The target was D,D-heptose 1,7-bisphosphate phosphatase from a Nitrososphaerota archaeon.

Target sequence: MKNKTVFLDRDGVINEQRIDHIKNIDEFKIFSGVGEAIKLLKEKGYLVIIITNQSVIGRKIISETKLEEIHLKLKNYLKQYNTYVDSIYYCPHTPEQNCNCRKPKPGLLIKASEDFNIDLGESYFIGDSEGDLTAASEAECKGILLKKDQTLLEIVKKYFN

Starting minibinder sequence: QRQSREERRRRARRLIREAERQLAVARHYQRRNRGDPEKQRRYTASFRDMMEVLANLYAELSQ

This is the structural model for those sequences.
């Protein structure tokens, strides 16, 4: 039996965006309701996997070790809600590097699908940008747009009960 | 409150059931991918987080 999954963008969905990038744990500000939202998805039997573009790595603004520190803050936050994400995938490339994994390309969705035996047709990608929806469409996964005036928790309650 | 406590316990049981089901499936695929070190590291990290949450949920049910 294949797994059903909700893929989440990170910036703009889980945490506040910054024009100058998220460079450390102090800049990584998790939105209200994220812990409960992920907990609800796990209760419904979904895997929850983060897919994020992180050009800060390719631009050498931060190291992969620093990115791991940022994501540890998220994992510790989720632990307080008795929940977790199943994995975090990131593209370290700048747009100029023309890789196959940076959204709007579907490469990380396909990789996660292979790694976790995911039924992409039974799965969703929640993102705040057109690039997220395009990546979902290219992977034959259902896209849900999170608008500026919506929270992840509201979307999860609306689409996943 | 009584209802709040019962609600938390029901949610804890659902979460445990789903996590254990997902763990069993994931261990099956881990065995099928023993030759891929990147996948093994990723699965190990996922299992660690899952097991820690399971321990918390079991502790909650014992209260």
């Amino acid at each position: 039996m294949k797994n059903k999954t909700v893929f989440l963008d990170r910036d703009g969905v889980i945490n506040e965006q910054r024009i100058d990038h998220i460079k450390n744990i102090d800049e990584f500000k998790i939105f209200s309701g994220v812990g409960e939202a992920i907990k609800l998805l796990k209760e419904k039997g979904y895997l929850v996997i983060i897919i994020t573009n992180q050009s800060v790595i390719g631009r050498k603004i931060i190291s992969e070790t620093k990115l791991e520190e940022i994501h540890l803050k998220l994992k510790n936050y989720l632990k307080q809600y008795n929940t977790y994400v199943d994995s975090i995938y990131y593209c370290p490339h700048t747009p100029e590097q023309n890789c196959n994994c940076r959204k709007p390309k579907p490469g990380l969705l396909i990789k996660a699908s292979e790694d976790f035996n995911i039924d992409l047709g039974e799965s969703y990608f929640i993102g705040d940008s057109e690039g997220d929806l395009t990546a979902a469409s290219e992977a034959e996964c259902k896209g849900i747009l999170l608008k500026k005036d919506q929270t992840l928790l509201e979307i999860v309650k609306k689409y996943f009960n | 409150q009584r209802q709040s406590r019962e609600e938390r316990r029901r949610r804890a049981r659902r979460l445990i059931r789903e996590a254990e089901r997902q763990l069993a499936v994931a261990r099956h695929y881990q065995r099928r991918n023993r030759g891929d070190p990147e996948k093994q590291r990723r699965y190990t990290a996922s299992f660690r987080d899952m097991m820690e949450v399971l321990a918390n949920l079991y502790a909650e049910l014992s209260q």

All structures and outcomes described here were computed from models of the binding interface, not measured.

The first change, E52D, left the binder about as potent at binding the target as the starting design, by prediction. On the binder's second helix, E52 had formed a salt bridge with target K79. The shorter aspartate kept that bridge and also rested against the lysine, suggesting that either acid could serve here. The starting design remained the parent sequence, the best design so far and the basis for the next variant.

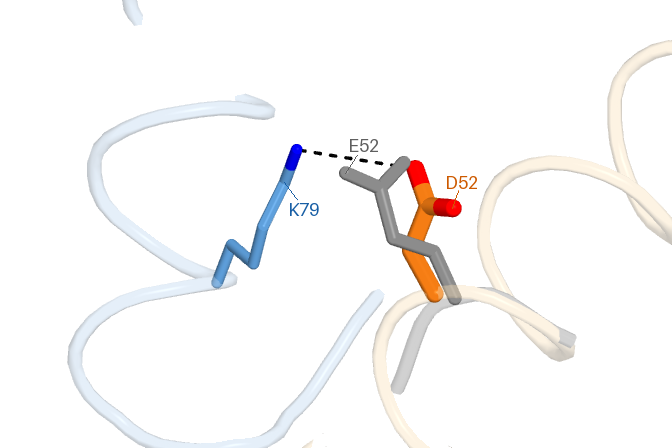
E52D is shown beside target K79, with the old side chain in gray, the new one in orange and the target in blue. The close-ups each come from a single predicted structure, whose polar contacts are dashed; the text goes by what most predictions agree on, which may be fewer bonds.

Q22H with E52D — predicted call: better. On the first helix, histidine preserved the glutamine's hydrogen bonds to target K42 and the G45 backbone, and its packing against L47, but lost the bond to the Y46 backbone. Binder A19 also settled against target Y84. Since E52D alone had been neutral, the gain probably came from the histidine, whose rigid ring may have seated the helix better. Both changes were carried forward.

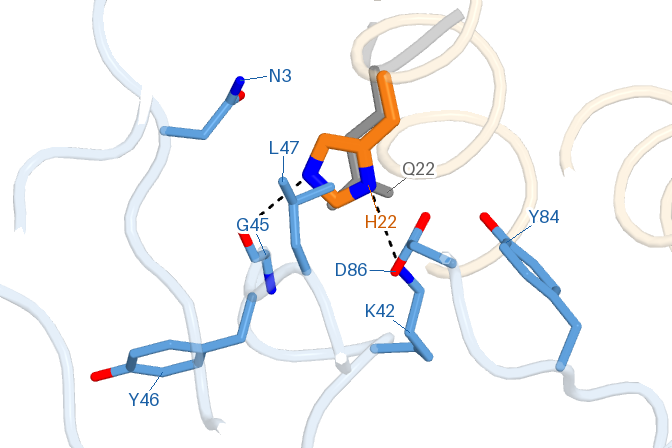
Q22H is shown among target residues including K42, G45, Y46 and L47.

With H22Q, V25P, Y29F and K39A included, the binder was expected to fall far short of the parent sequence. No reliable bound arrangement emerged. Proline could have distorted the first helix, phenylalanine lacked the hydroxyl with which Y29 had probably bonded to target N117, and alanine could not replace the salt bridge from binder K39 to target D115. The loss could not be assigned to any one change.

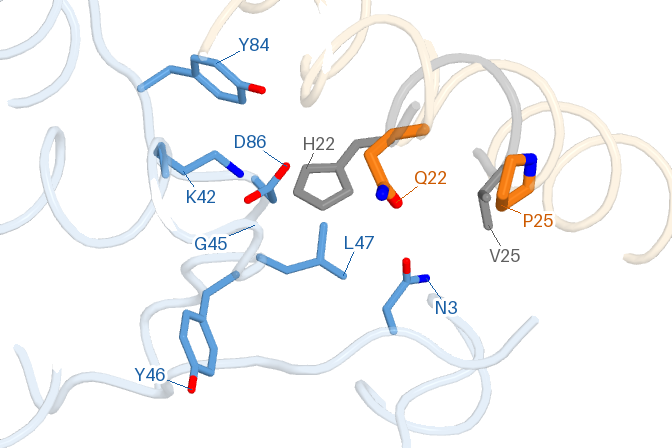
H22Q and V25P are overlaid on the parent's pose, with target residues including N3, K42 and L47.

S46K and E60S together made the binder far less potent than the parent sequence in predicted binding. Both lay on the second helix, where position 46 still bonded to the backbone of target D86 and position 60 still only grazed target N82. However, the binder shifted, and its R11 lost contact with target E36 and K39. A long lysine may have needed more room than the serine's site offered, although neither change was tested alone.

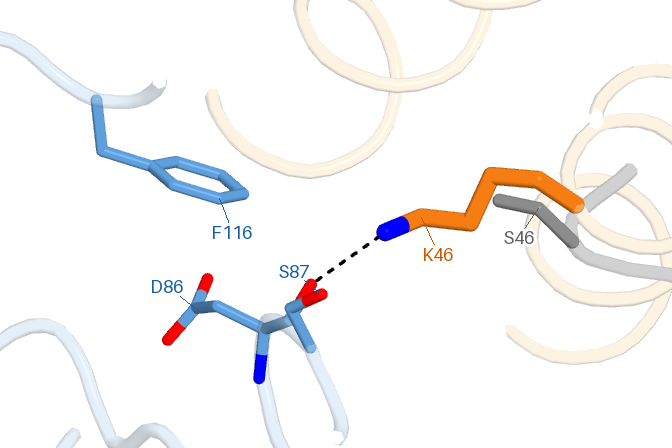
S46K is shown with target D86, S87 and F116, with the parent binder overlaid on the variant's pose.

R11S with A26N — predicted call: much worse. On the first helix, R11 had formed salt bridges with target E36 and E43 and lain against target K39 and E43. Serine offered only a hydrogen bond to E43. Binder position 26 had no stable target contact before or after, while binder Y43 lost its packing against target D115. The missing salt bridges were a possible cause, but this variant could not separate the two changes.

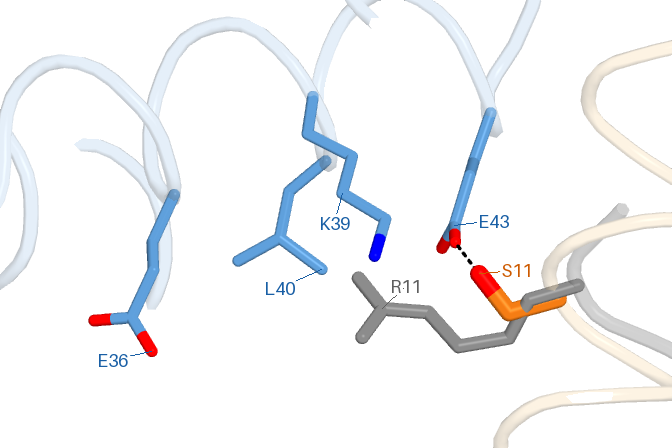
R11S is shown with target E36, K39, L40 and E43.

With E18N included, the binder was predicted to outbind the parent sequence. This first-helix glutamate had simply rested against target G45. Asparagine kept that contact and added hydrogen bonds to the backbone of target K42 and E43. An amide can donate hydrogen bonds to backbone carbonyls, as a carboxylate cannot, and this plausibly outweighed the loss of binder A19's contact with target Y84 and binder H22's bond to target K42. E18N was kept.

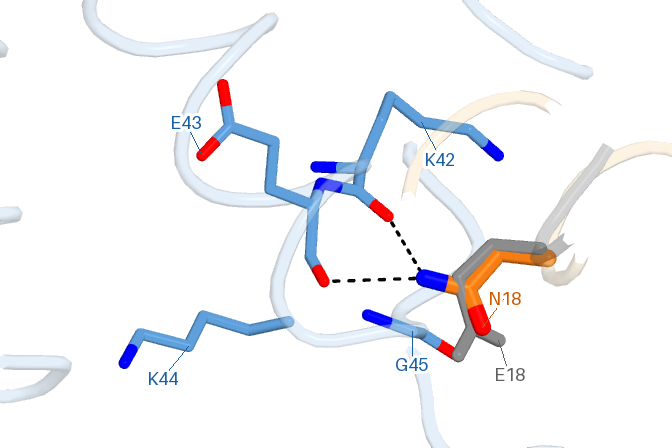
E18N is shown beside target K42, E43, K44 and G45.

R42W and M50L rendered the modelled binding far weaker than that of the parent sequence. From the second helix, R42 had hydrogen-bonded to target S87 and the I88 backbone while lying against Y89 and F116. Tryptophan made neither bond and packed against target K75, V85, S87 and I88 instead. Binder Y29 also lost target N117, and binder E38 lost target K111. Because leucine preserved position 50's contact with target Y84, losing the arginine seemed the likelier cause.

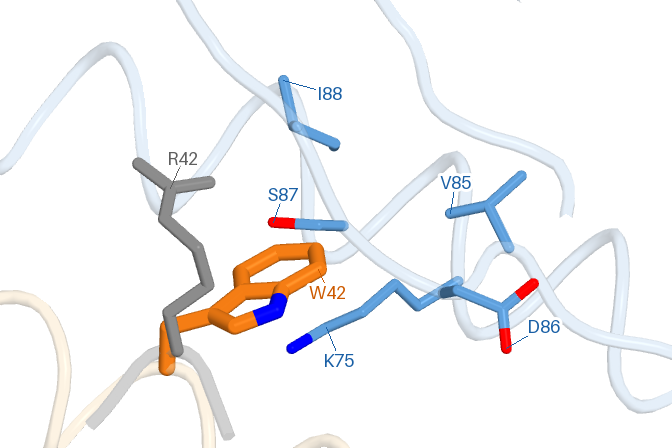
R42W is shown with target K75 and V85 through I88, with the parent binder overlaid on the variant's pose.

V25Q — predicted call: better. This first-helix valine had scarcely reached target N3, whereas the longer, polar glutamine hydrogen-bonded to it, a likely source of the gain. Binder A19 regained target Y84, binder H22 exchanged its bond to the target G45 backbone for one to K42, and binder Y29 gained packing against target F116 while losing its bond to N117. V25Q joined the parent sequence.

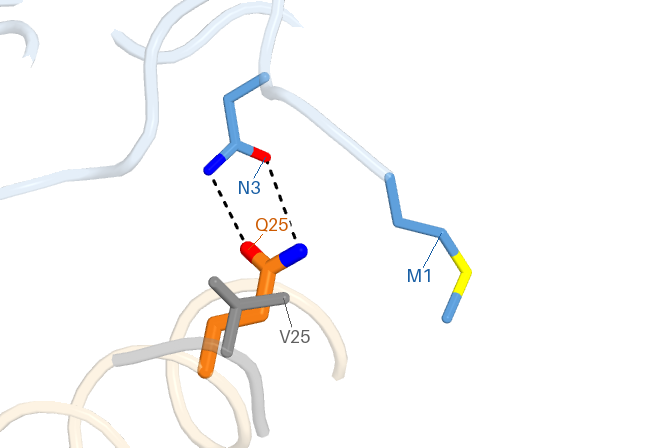
V25Q is shown with target M1 and N3.

Carrying R14L, E38A, Y43K and V53T, the binder was expected to underperform the parent sequence by a wide margin. It could not be placed on the target with confidence. In the parent, binder R14 and E38 had formed salt bridges with target E43 and K111, binder Y43 had engaged target D115 and F116, and binder V53 had covered target N82 through Y84. Altering all these supports at once may have left too little to hold the helices in place.

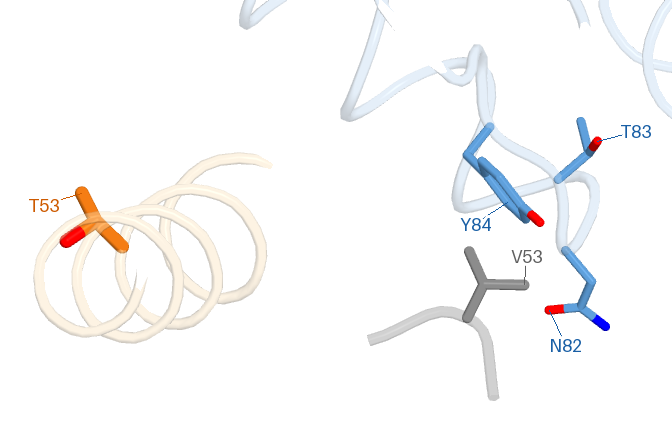
V53T is overlaid on the parent's pose beside target N82, T83 and Y84.

R11S alone left the binder about as potent as the parent sequence in computed binding. Serine again replaced the arginine's salt bridges with a hydrogen bond to target E43, and binder R14 now packed against that glutamate too. The bridges were therefore dispensable in this background. That cast suspicion on A26N, or the combination, for the earlier loss, although the parent sequence had since changed. The variant was not adopted.

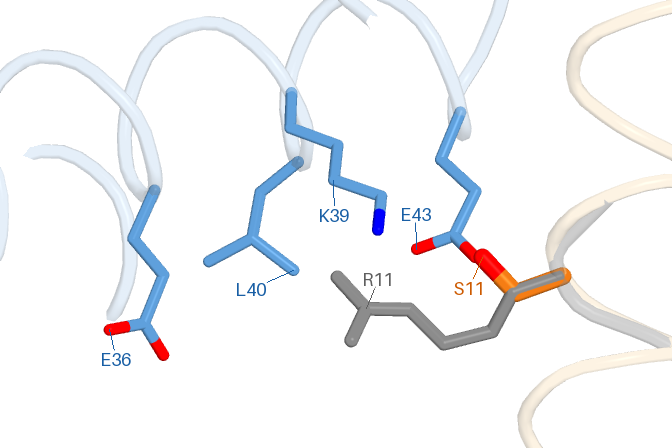
R11S is shown near target E36, K39, L40 and E43.

N56G — predicted call: no real difference. On the second helix, N56 had only brushed target K79 and N82, so removing its side chain probably sacrificed little. Glycine stayed in marginal contact with N82, and binder Y43 gained packing against target D115. The parent sequence was retained.

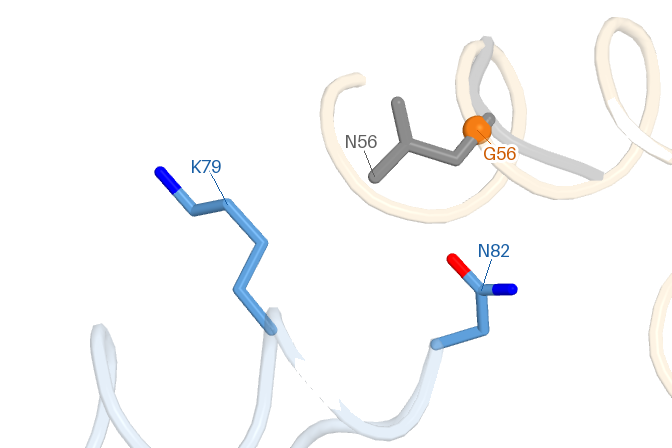
N56G is shown with target K79 and N82.

With R11S, A26N, M50I and V53A included, the binder was expected to outbind the parent sequence. On the second helix, I50 and A53 both lay against target Y84, although alanine gave up the valine's contacts with N82 and T83. Binder S11 bonded to target E43, and binder N26 still had no stable target partner. Binder Y29 traded packing against target N117 for a bond to the F116 backbone, while binder R14 and Y43 gained packing against target E43 and D115, respectively.

The previously harmful pair, R11S and A26N, was thus tolerated in a new setting. Repacking around target Y84 may have helped, as may the intervening E18N and V25Q, but the contacts did not settle the question. All four changes were carried forward.

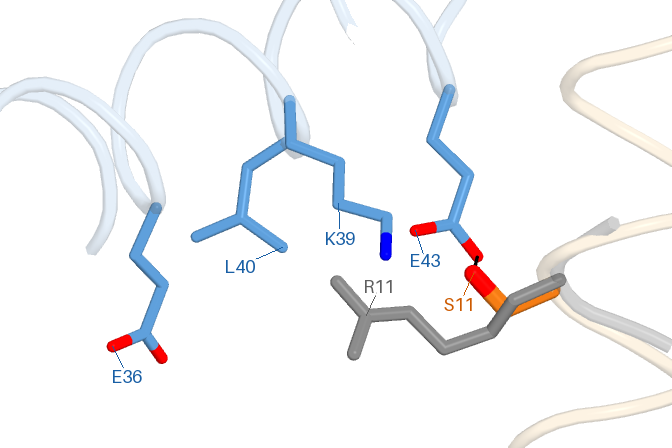
R11S is shown alongside target E36, K39, L40 and E43.

A45S left predicted binding about as strong as that of the parent sequence. On the second helix, alanine had hardly met target K75, while serine hydrogen-bonded to it. Binder Y43, however, lost its packing against target D115. The effects may have cancelled, or a bond to a flexible lysine may have been worth little. The change was not kept.

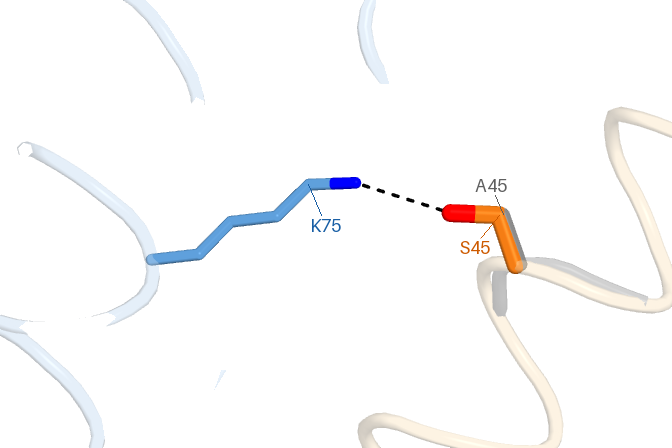
A45S is shown beside target K75.

R14W with A45K — predicted call: much worse. The model gave no dependable complex. Tryptophan could not reproduce the salt bridge from binder R14 to target E43, and lysine at binder position 45 would have brought a positive charge close to target K75. Either effect, or both, could have been responsible.

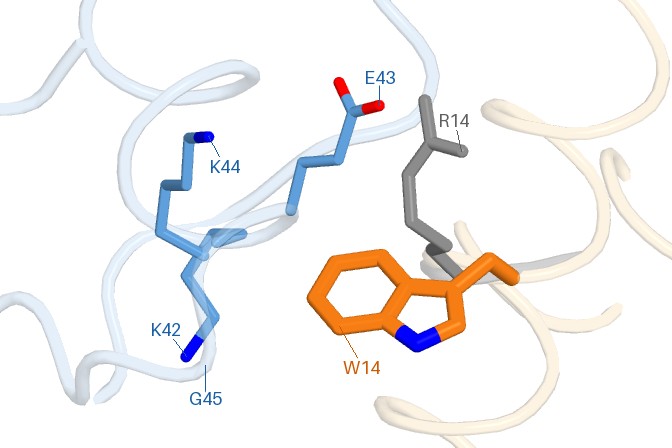
R14W is overlaid on the parent's pose near target K42, E43, K44 and G45.

With A19E as its only change, the binder was predicted to fall far behind the parent sequence. The small first-helix alanine had fitted against target Y84, and with glutamate no convincing binding mode was found. The likely explanation was that a larger, charged side chain could neither fit nor stay hydrated against the aromatic ring.

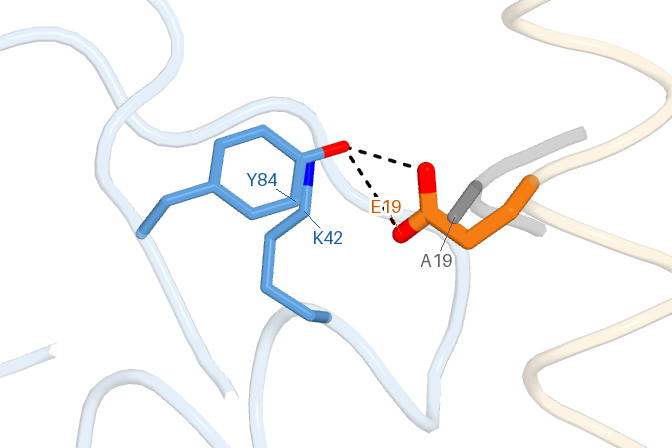
A19E is shown with target K42 and Y84.

N56G, tried on the updated parent sequence, left predicted binding about equally strong. Here N56 had packed against target N82, and glycine replaced that contact with a hydrogen bond from its own backbone. Binder R42 and A53 gained packing against target S87 and T83, respectively, and binder E60 gained a salt bridge with target K39. The contacts did not explain why these additions brought no benefit, and the change was not kept.

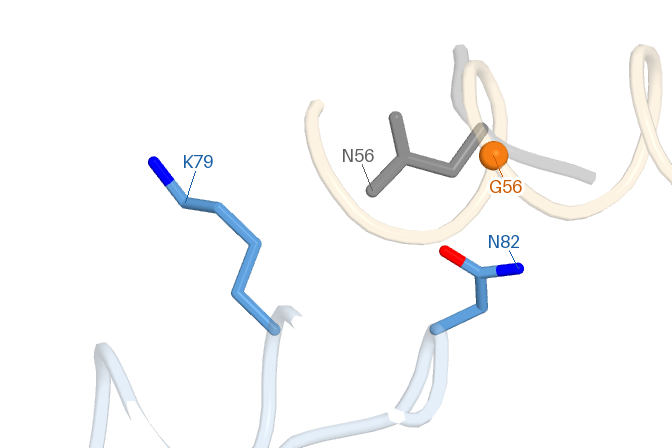
N56G is shown near target K79 and N82.

The best design overall carried R11S, E18N, Q22H, V25Q, A26N, M50I, E52D and V53A. It was predicted to bind far better than the starting design, and its interface was modelled with confidence.

Final sequence: QRQSREERRRSARRLIRNAERHLAQNRHYQRRNRGDPEKQRRYTASFRDIMDALANLYAELSQ

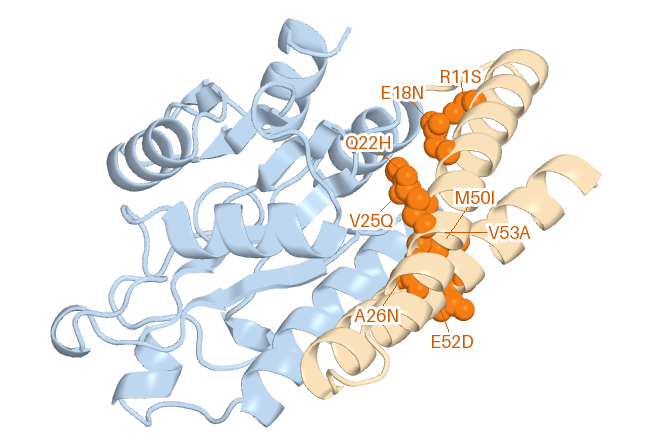
The whole final complex is shown with the target in pale blue, the binder in pale orange and the side chains that differ from the start as orange spheres.

Along the binder's first helix, the predictions favored neutral polar side chains: asparagine at 18 for the backbone of target K42 and E43, histidine at 22 against target L47, and glutamine at 25 to reach target N3. These had the most direct support. Around target Y84, the favored binder residues were nonpolar, with alanine at 19 and, on evidence from a combined variant, isoleucine at 50 and alanine at 53.

The favored design also kept binder R42 against target S87 through Y89, binder Y29 and Y43 against target F116, binder L15 against the target helix bearing K42, and the small binder S46 at the target D86 backbone. Complementary charges completed the interface, with binder R14, K39, D49 and D52 facing target E43, D115, K75 and K79, respectively. Most of these positions were changed only in groups or not at all, so their individual importance remained an inference.

The predictions argued most directly against glutamate at binder position 19. More tentatively, they disfavored tryptophan at 14 or 42, lysine at 45 or 46, proline within the first helix, and removing several polar contacts at once. Binder positions 11, 45, 52 and 56 tolerated the small replacements tried singly, and an added contact did not by itself ensure stronger predicted binding.